The target is FlgC from Planctomycetota, a rod protein of the bacterial flagellar basal body. Its binding site is a largely helical surface that mixes nonpolar side chains with charged ones.

Target sequence: MFRTIDIITSGLVSQRQRLNTIAENVANINTTRDAEGNTAPFQRRFVAFSAEKSDGKAAGVEYQVEKDTTSDPRRVYEPNHPDADGEGYVSYPNINLVTEFVNALEASRAYEANVVSFNTTQKIGDMALRILA

Starting 81-residue minibinder: QKEQEKFAKEVAKLLNKPPKLKPDKLTFPEVVELYQSVKEFKKEIKALLTAVEDGDDEDEIIKKFLDKFKEVNEKFDKLKQ

Co-folded model of the target and the binder:
């Protein structure tokens, strides 16, 4: 019972982190400068899931926030934009609102399933305590 | 023991039925609030997807998403405490 709750809790935390990452991407969809003020588009982030590496137990889900380096920035012709290059193009993050919202919907569905599993696990635990008592 | 046999049957029922979470059946008030907030967030996301398809103002769409996300995020924080 406790091991199952730990696995479900790691799933809840992972889905929250996924939602946080999505919200960060949405907030930065038009960010064309880095924190140092250099012209550099925000790099899209995503959560990568992996088996729990080493914590004395092989249980649950581990997550890492990674940058999406496989997609090129969106180049848009805006010659009057302060971050336009010598050809008049601005490099925007390769972030699509529909994609981010679909991912947020999926993360929300996964979160609901974890809440259902948490509630079910509590009910099973309560029944086991009544039987063993 | 007979009680162990009842337990096994109840577990099998729970595992074989895809559970639909009903707020009045939850055992923790904070879990109920979070579940309801996530349901509302899902509805908002679906409405925002329609707004994108309809060509509505993108800045307003982003603002609505981030505002609703902040509400859900606050409920996540309550569970950790």
């Amino acid at each position: 019972m406790f091991r199952t709750i730990d696995i479900i809790t790691s799933g809840l935390v992972s889905q929250r982190q996924r939602l946080n990452t999505i919200a960060e991407n949405v907030a930065n969809i038009n960010t064309t400068r880095d924190a140092e003020g250099n012209t550099a588009p925000f790099q899209r982030r995503f959560v990568a899931f992996s088996a729990e590496k080493s914590d004395g137990k092989a249980a649950g889900v581990e997550y890492q926030v990674e940058k999406d380096t496989t997609s090129d920035p969106r180049r848009v012709y805006e010659p009057n934009h302060p971050d336009a290059d010598g050809e008049g193009y601005v490099s925007y993050p390769n972030i699509n609102l529909v994609t981010e919202f679909v991912n947020a919907l999926e993360a929300s569905r996964a979160y609901e399933a974890n809440v259902v599993s948490f509630n079910t696990t509590q009910k099973i635990g309560d029944m086991a305590l009544r039987i063993l008592a | 023991q007979k009680e162990q046999e009842k337990f096994a049957k109840e577990v099998a029922k729970l595992l074989n039925k895809p559970p639909k979470l009903k707020p009045d059946k939850l055992t923790f008030p904070e879990v109920v609030e979070l579940y309801q907030s996530v349901k509302e967030f899902k509805k908002e996301i679906k409405a925002l997807l329609t707004a994108v398809e309809d060509g509505d103002d993108e800045d307003e769409i982003i603002k609505k998403f981030l505002d609703k996300f902040k509400e859900v995020n606050e409920k996540f924080d309550k569970l950790k405490q």

Binder helices 2 and 3 lay across target residues including L19, A23, V26, F101 and Y111, with salt bridges to the target's R16 and E112. All structures and effects described here were computed, not measured. Each mutant was compared with the template, the best design up to that point, which began as the starting minibinder.

## Mutant 1: L21I/L49I/I62E/D77S

With L21I/L49I/I62E/D77S, predicted affinity fell sharply. Binder residue 21 lost target V116 and N119, residue 49 lost target V98, and S77 could not replace the salt bridge to target R16. Binder E62 also put a charge against the nonpolar target residues V26 and L97. Any of these could have contributed.

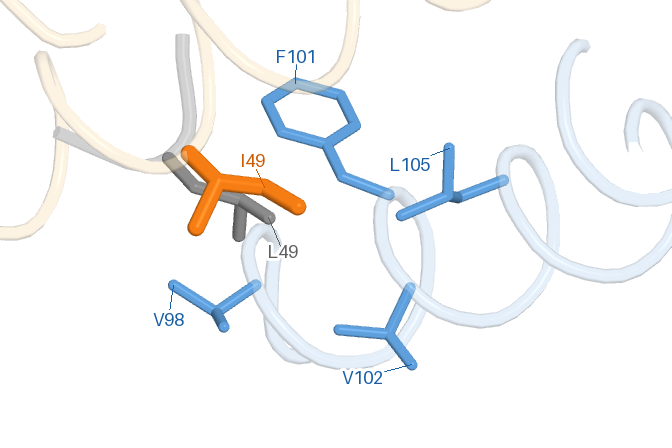
L49I near target V98, F101, V102 and L105, with the old side chain gray, the new one orange and the target's residues blue. Here and below, any dashes link polar atoms that lie close in one sampled model; some don't hold up in repeat predictions, and the text doesn't count them.

## Mutant 2: V11P/L21I/L49F/F65L

V11P/L21I/L49F/F65L was predicted to weaken binding greatly, and no reliable complex emerged. Binder F65 had covered target I22, A23, V26, F101 and A104, a patch that leucine may fill poorly. However, a proline in binder helix 1 could also have disturbed the fold.

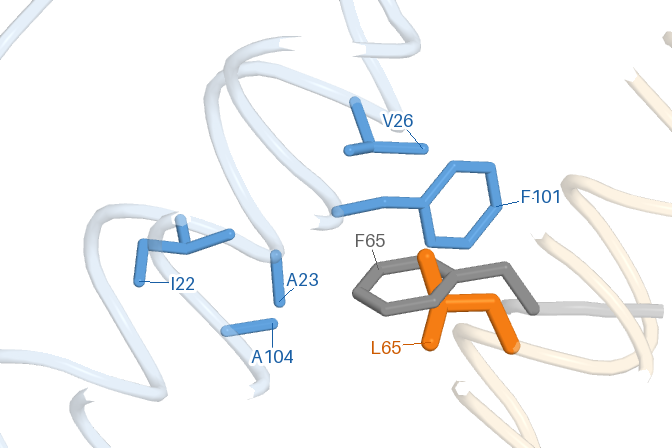
F65L among target I22, A23, V26, F101 and A104.

## Mutant 3: K39M/F65M/L66F/D77G

The modelled interaction got much weaker with K39M/F65M/L66F/D77G, leaving the binder's placement uncertain. The edits removed the ring of binder F65, enlarged binder L66 against target A23 and A27, and deleted the charge that paired with target R16. Their effects could not be separated.

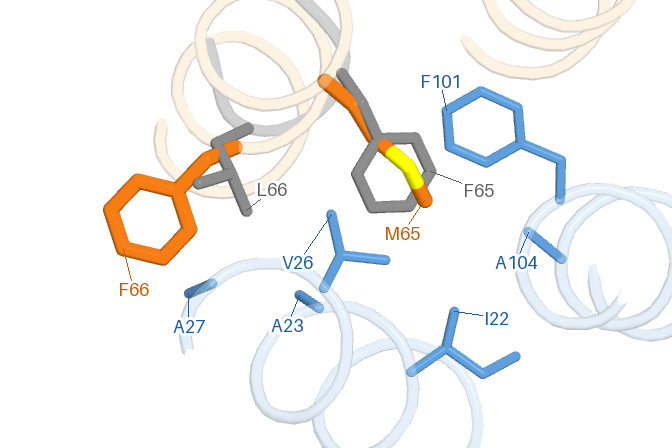
F65M and L66F beside target I22, A23, V26, A27, F101 and A104.

## Mutant 4: F76E

F76E lowered predicted affinity. Binder F76 had rested on target R16, L19 and Y111. Glutamate formed a salt bridge with R16 and a hydrogen bond with Y111, but lost L19. The binder also shifted, and its D77 no longer paired with R16. The new polar bonds apparently did not repay the loss of aromatic packing.

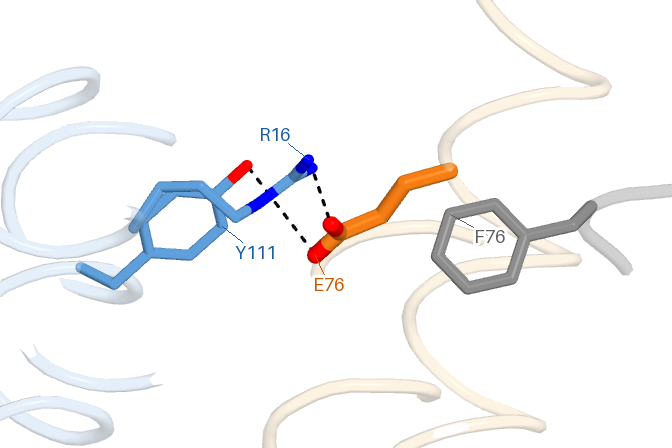
F76E with target R16 and Y111, the old binder overlaid on the new pose.

## Mutant 5: L48K

L48K was predicted to weaken binding. Like leucine, lysine touched target F101, but it brought a charge to a nonpolar patch, which was probably costly. Farther away, binder L34 lost target Y111 and binder K42 lost target S108.

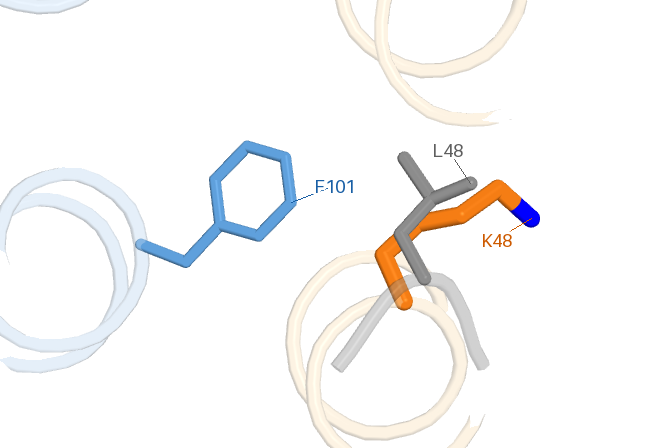
L48K against target F101.

## Mutant 6: I62F

Predicted affinity dropped steeply with I62F. The ring kept isoleucine's contacts with target V26 and L97 and reached target I29 too. Yet the binder moved, its L21 leaving target V116 and its E58 leaving target L97. The ring may have been too bulky to fit without displacing the rest of the interface.

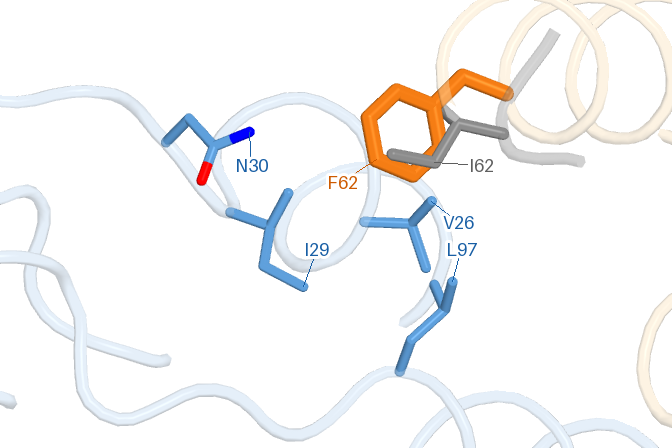
I62F near target V26, I29, N30 and L97.

## Mutant 7: F69V

With F69V, predicted affinity rose. Valine kept phenylalanine's contacts with target L19 and A23 but gave up target N20. Meanwhile binder F41 gained target A104 and S108, and binder V72 gained target Y111. A smaller side chain seems to have let the neighbouring helices settle closer. This mutant became the template.

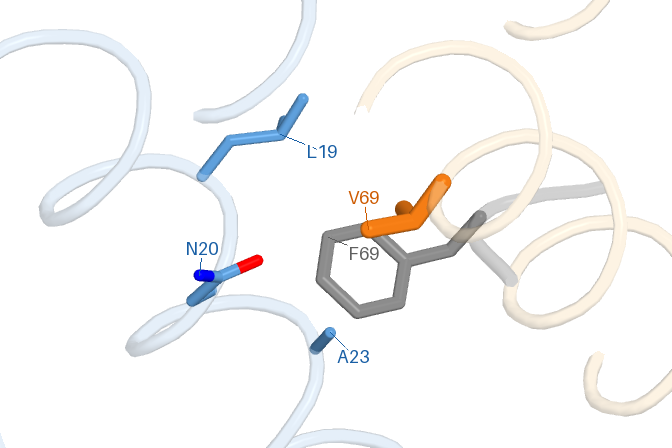
F69V beside target L19, N20 and A23.

## Mutant 8: K42R

K42R left predicted affinity essentially unchanged, and the template stayed. Arginine preserved lysine's salt bridge to target E112 and its packing on target L105, while losing target S108 and approaching the like charge of target R109. Either basic side chain appeared adequate.

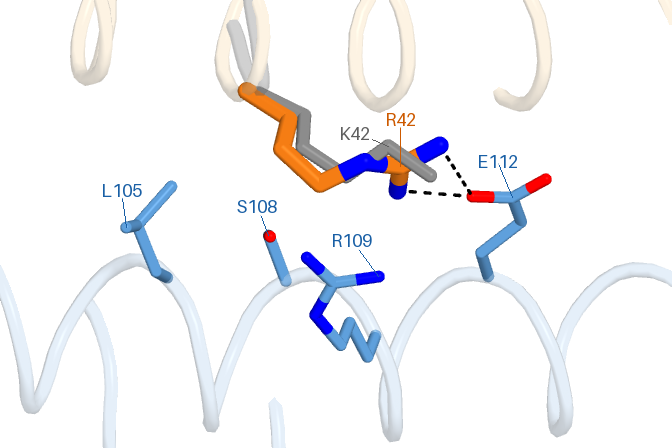
K42R with target L105, S108, R109 and E112.

## Mutant 9: V11I/Y35S/V52M/F76Q

V11I/Y35S/V52M/F76Q made the modelled interaction weaker. Binder Y35 had hydrogen-bonded to target E112 and lain across target V115 and V116, whereas serine only grazed V115. Binder Q76 hydrogen-bonded to target Y111 but lost target L12 and V13, echoing F76E. These losses plausibly outweighed binder I11's new contact with target I124, while binder M52 kept valine's partners.

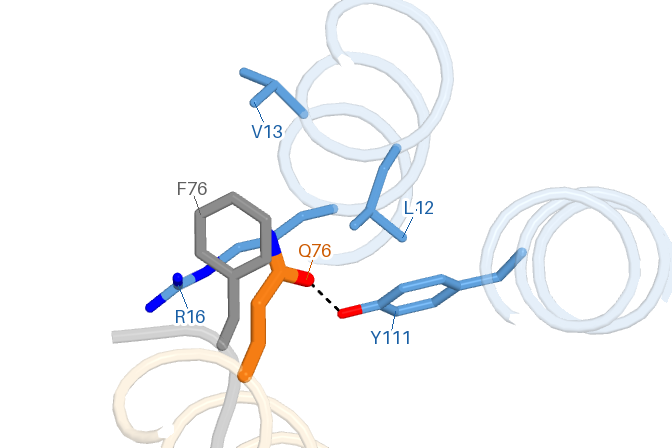
F76Q near target L12, V13, R16 and Y111.

## Mutant 10: L15I

Predicted affinity held steady with L15I, which was not kept. Neither side chain at this position in binder helix 1 touched the target consistently.

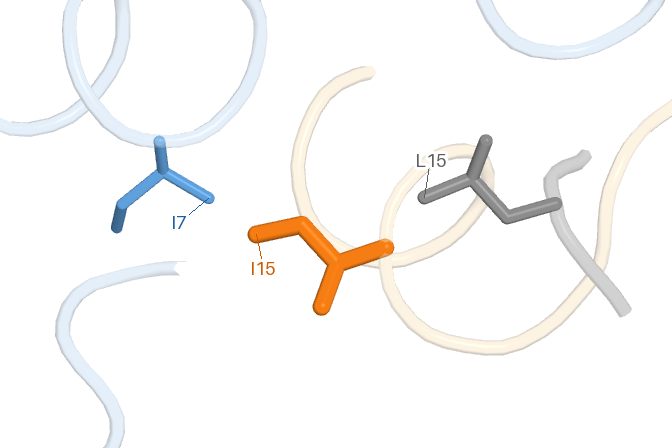
L15I and target I7, the old binder overlaid on the new pose.

## Mutant 11: K39R/F65Y/D77W/L79D

For K39R/F65Y/D77W/L79D, predicted affinity fell a long way, and no dependable binding arrangement was found. Tyrosine added a hydroxyl where binder F65 had nonpolar surroundings, and tryptophan removed the charge facing target R16. Both were plausible liabilities, though neither was tested alone.

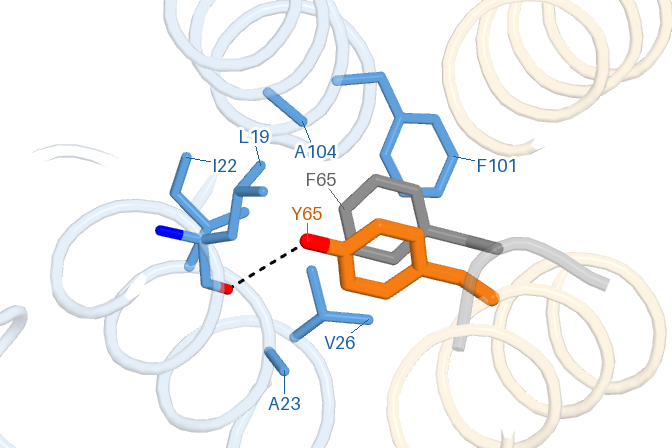
F65Y among target L19, I22, A23, V26, F101 and A104.

## Mutant 12: F7N/K42Y/L49S/I62W

F7N/K42Y/L49S/I62W was predicted to weaken binding severely, with the complex too uncertain to read. Binder residue 42 lost the charge that paired with target E112, and residue 49 lost the nonpolar bulk that had covered target V98 and F101. Tryptophan at binder position 62 may have repeated the crowding suspected for I62F.

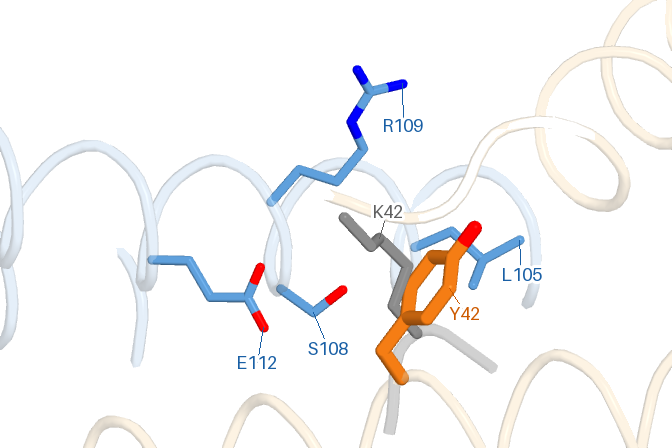
K42Y beside target L105, S108, R109 and E112.

## Mutant 13: Q4I

Q4I made no real difference to the modelled interaction and was set aside. This residue of binder helix 1 had no lasting target contact before or after.

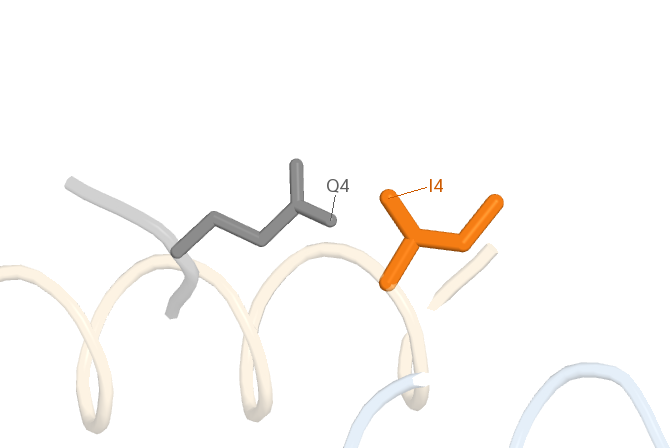
Q4I, the old binder overlaid on the new pose, with no target residue near enough to draw.

## Mutant 14: L15M/L48Q/I62L/F65L

The modelled interaction became far weaker with L15M/L48Q/I62L/F65L, and the binder could not be placed reliably. Binder residues 48, 62 and 65 had together covered the patch around target V26, L97 and F101. Changing their polarity, branching and size at once probably spoiled that fit.

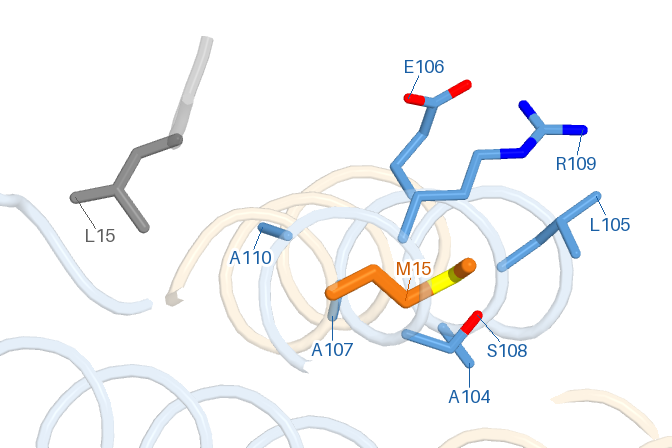
L15M with target A104 through A110, the mutant overlaid on the template's pose.

## Mutant 15: P19V/Y35R/V38L/K42R

P19V/Y35R/V38L/K42R was predicted to strengthen binding. In a shifted pose, binder R35 replaced tyrosine's hydrogen bond to target E112 with a salt bridge. Binder R42 kept its bridge to E112 and added a hydrogen bond to the backbone of target S108. Binder L38 retained target S108, Y111 and E112, perhaps fitting more snugly, while binder V19 made no regular contact.

Since K42R alone had been neutral, the gain presumably needed at least one other edit. All four passed into the new template.

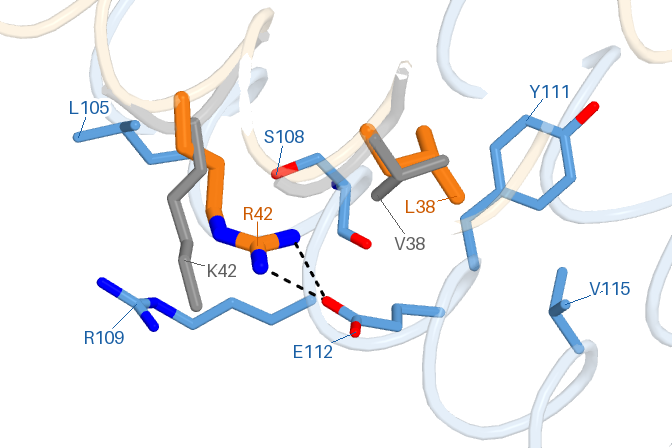
K42R and V38L near target L105, S108, R109, Y111, E112 and V115.

## Mutant 16: V31L

With V31L, predicted affinity stayed about level, so valine was retained. Leucine added target V115 to the existing contacts with target F118 and N119, but the pose shifted and binder N73 lost target R16, possibly cancelling any benefit.

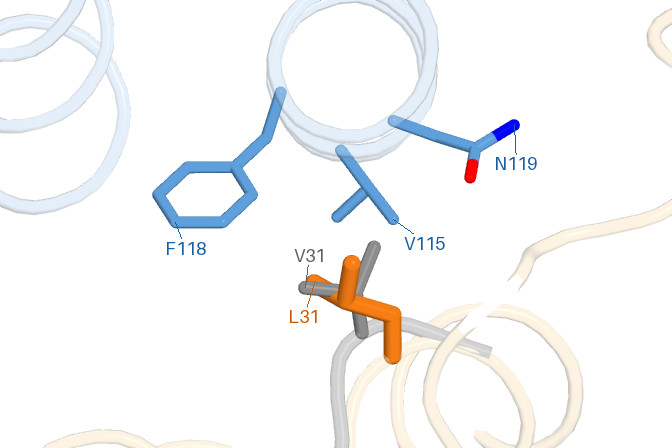
V31L beside target V115, F118 and N119.

## Mutant 17: L26I

L26I had no appreciable effect on predicted binding and was not adopted. In this binder loop, isoleucine touched target D126, where leucine had lacked a consistent partner. A nonpolar group probably gains little against aspartate.

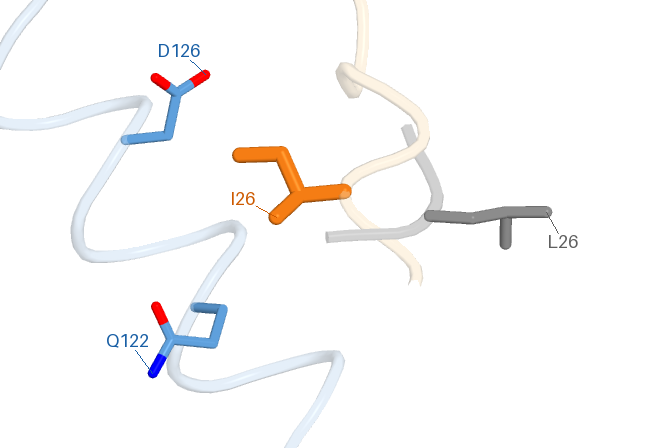
L26I near target Q122 and D126.

## Mutant 18: L15F/K17P/L38V/E58K

Predicted affinity fell with L15F/K17P/L38V/E58K. Binder F15 reached target F118 and binder P17 stayed clear of the target, but binder K58 lost glutamate's hydrogen bond to target N30. Binder V38 kept leucine's partners, although the pose moved and binder R42 lost its bond to the target S108 backbone. The result was consistent with a preference for leucine at 38 but did not isolate it.

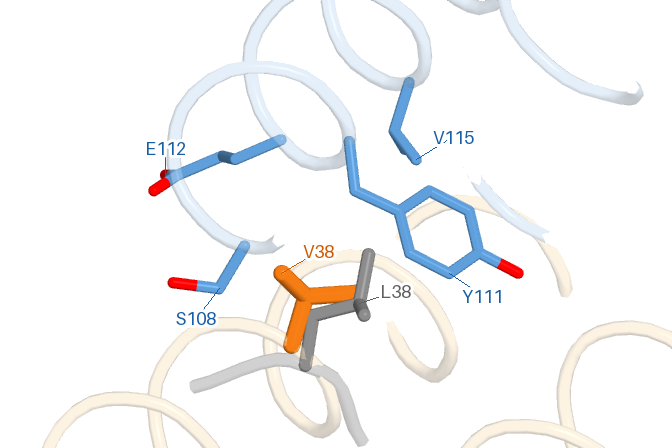
L38V with target S108, Y111, E112 and V115.

## What the target wants

The best design was mutant 15, carrying P19V/Y35R/V38L/K42R/F69V. Its predicted binding was far stronger than the starting minibinder's, and its interface was modelled with confidence.

Final sequence: QKEQEKFAKEVAKLLNKPVKLKPDKLTFPEVVELRQSLKEFRKEIKALLTAVEDGDDEDEIIKKFLDKVKEVNEKFDKLKQ

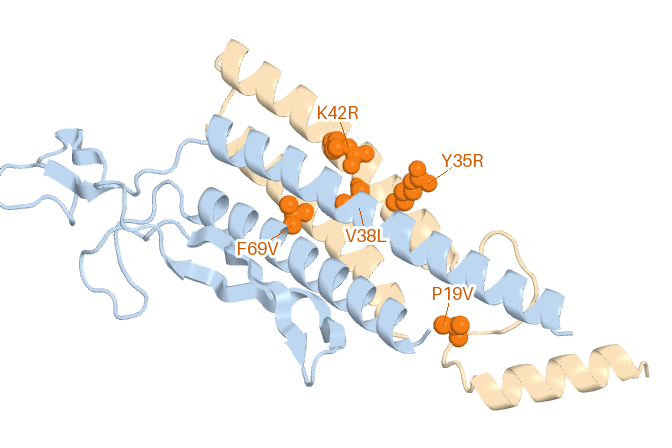
The final complex, with the target pale blue, the binder pale orange and side chains that differ from the start as orange spheres.

The predictions favored a nonpolar core over target V26, V98 and F101, supplied by binder I45, L48, L49, V52, I61, I62 and F65. Every mutant that altered F65 was predicted to bind far more weakly, though each carried other edits. Size mattered too: the models preferred isoleucine to phenylalanine at binder position 62, and valine to phenylalanine at 69, opposite target L19 and A23.

Beyond that core, the predictions favored binder F76 against target L12, V13, R16 and Y111, with binder D77 pairing with R16. Around target E112, they favored the combination of basic side chains at binder positions 35 and 42 with leucine at 38.

They argued against a charge at binder position 48, a polar side chain at 76 and a large ring at 62. Conservative edits at the binder's periphery changed little, even when they added a contact.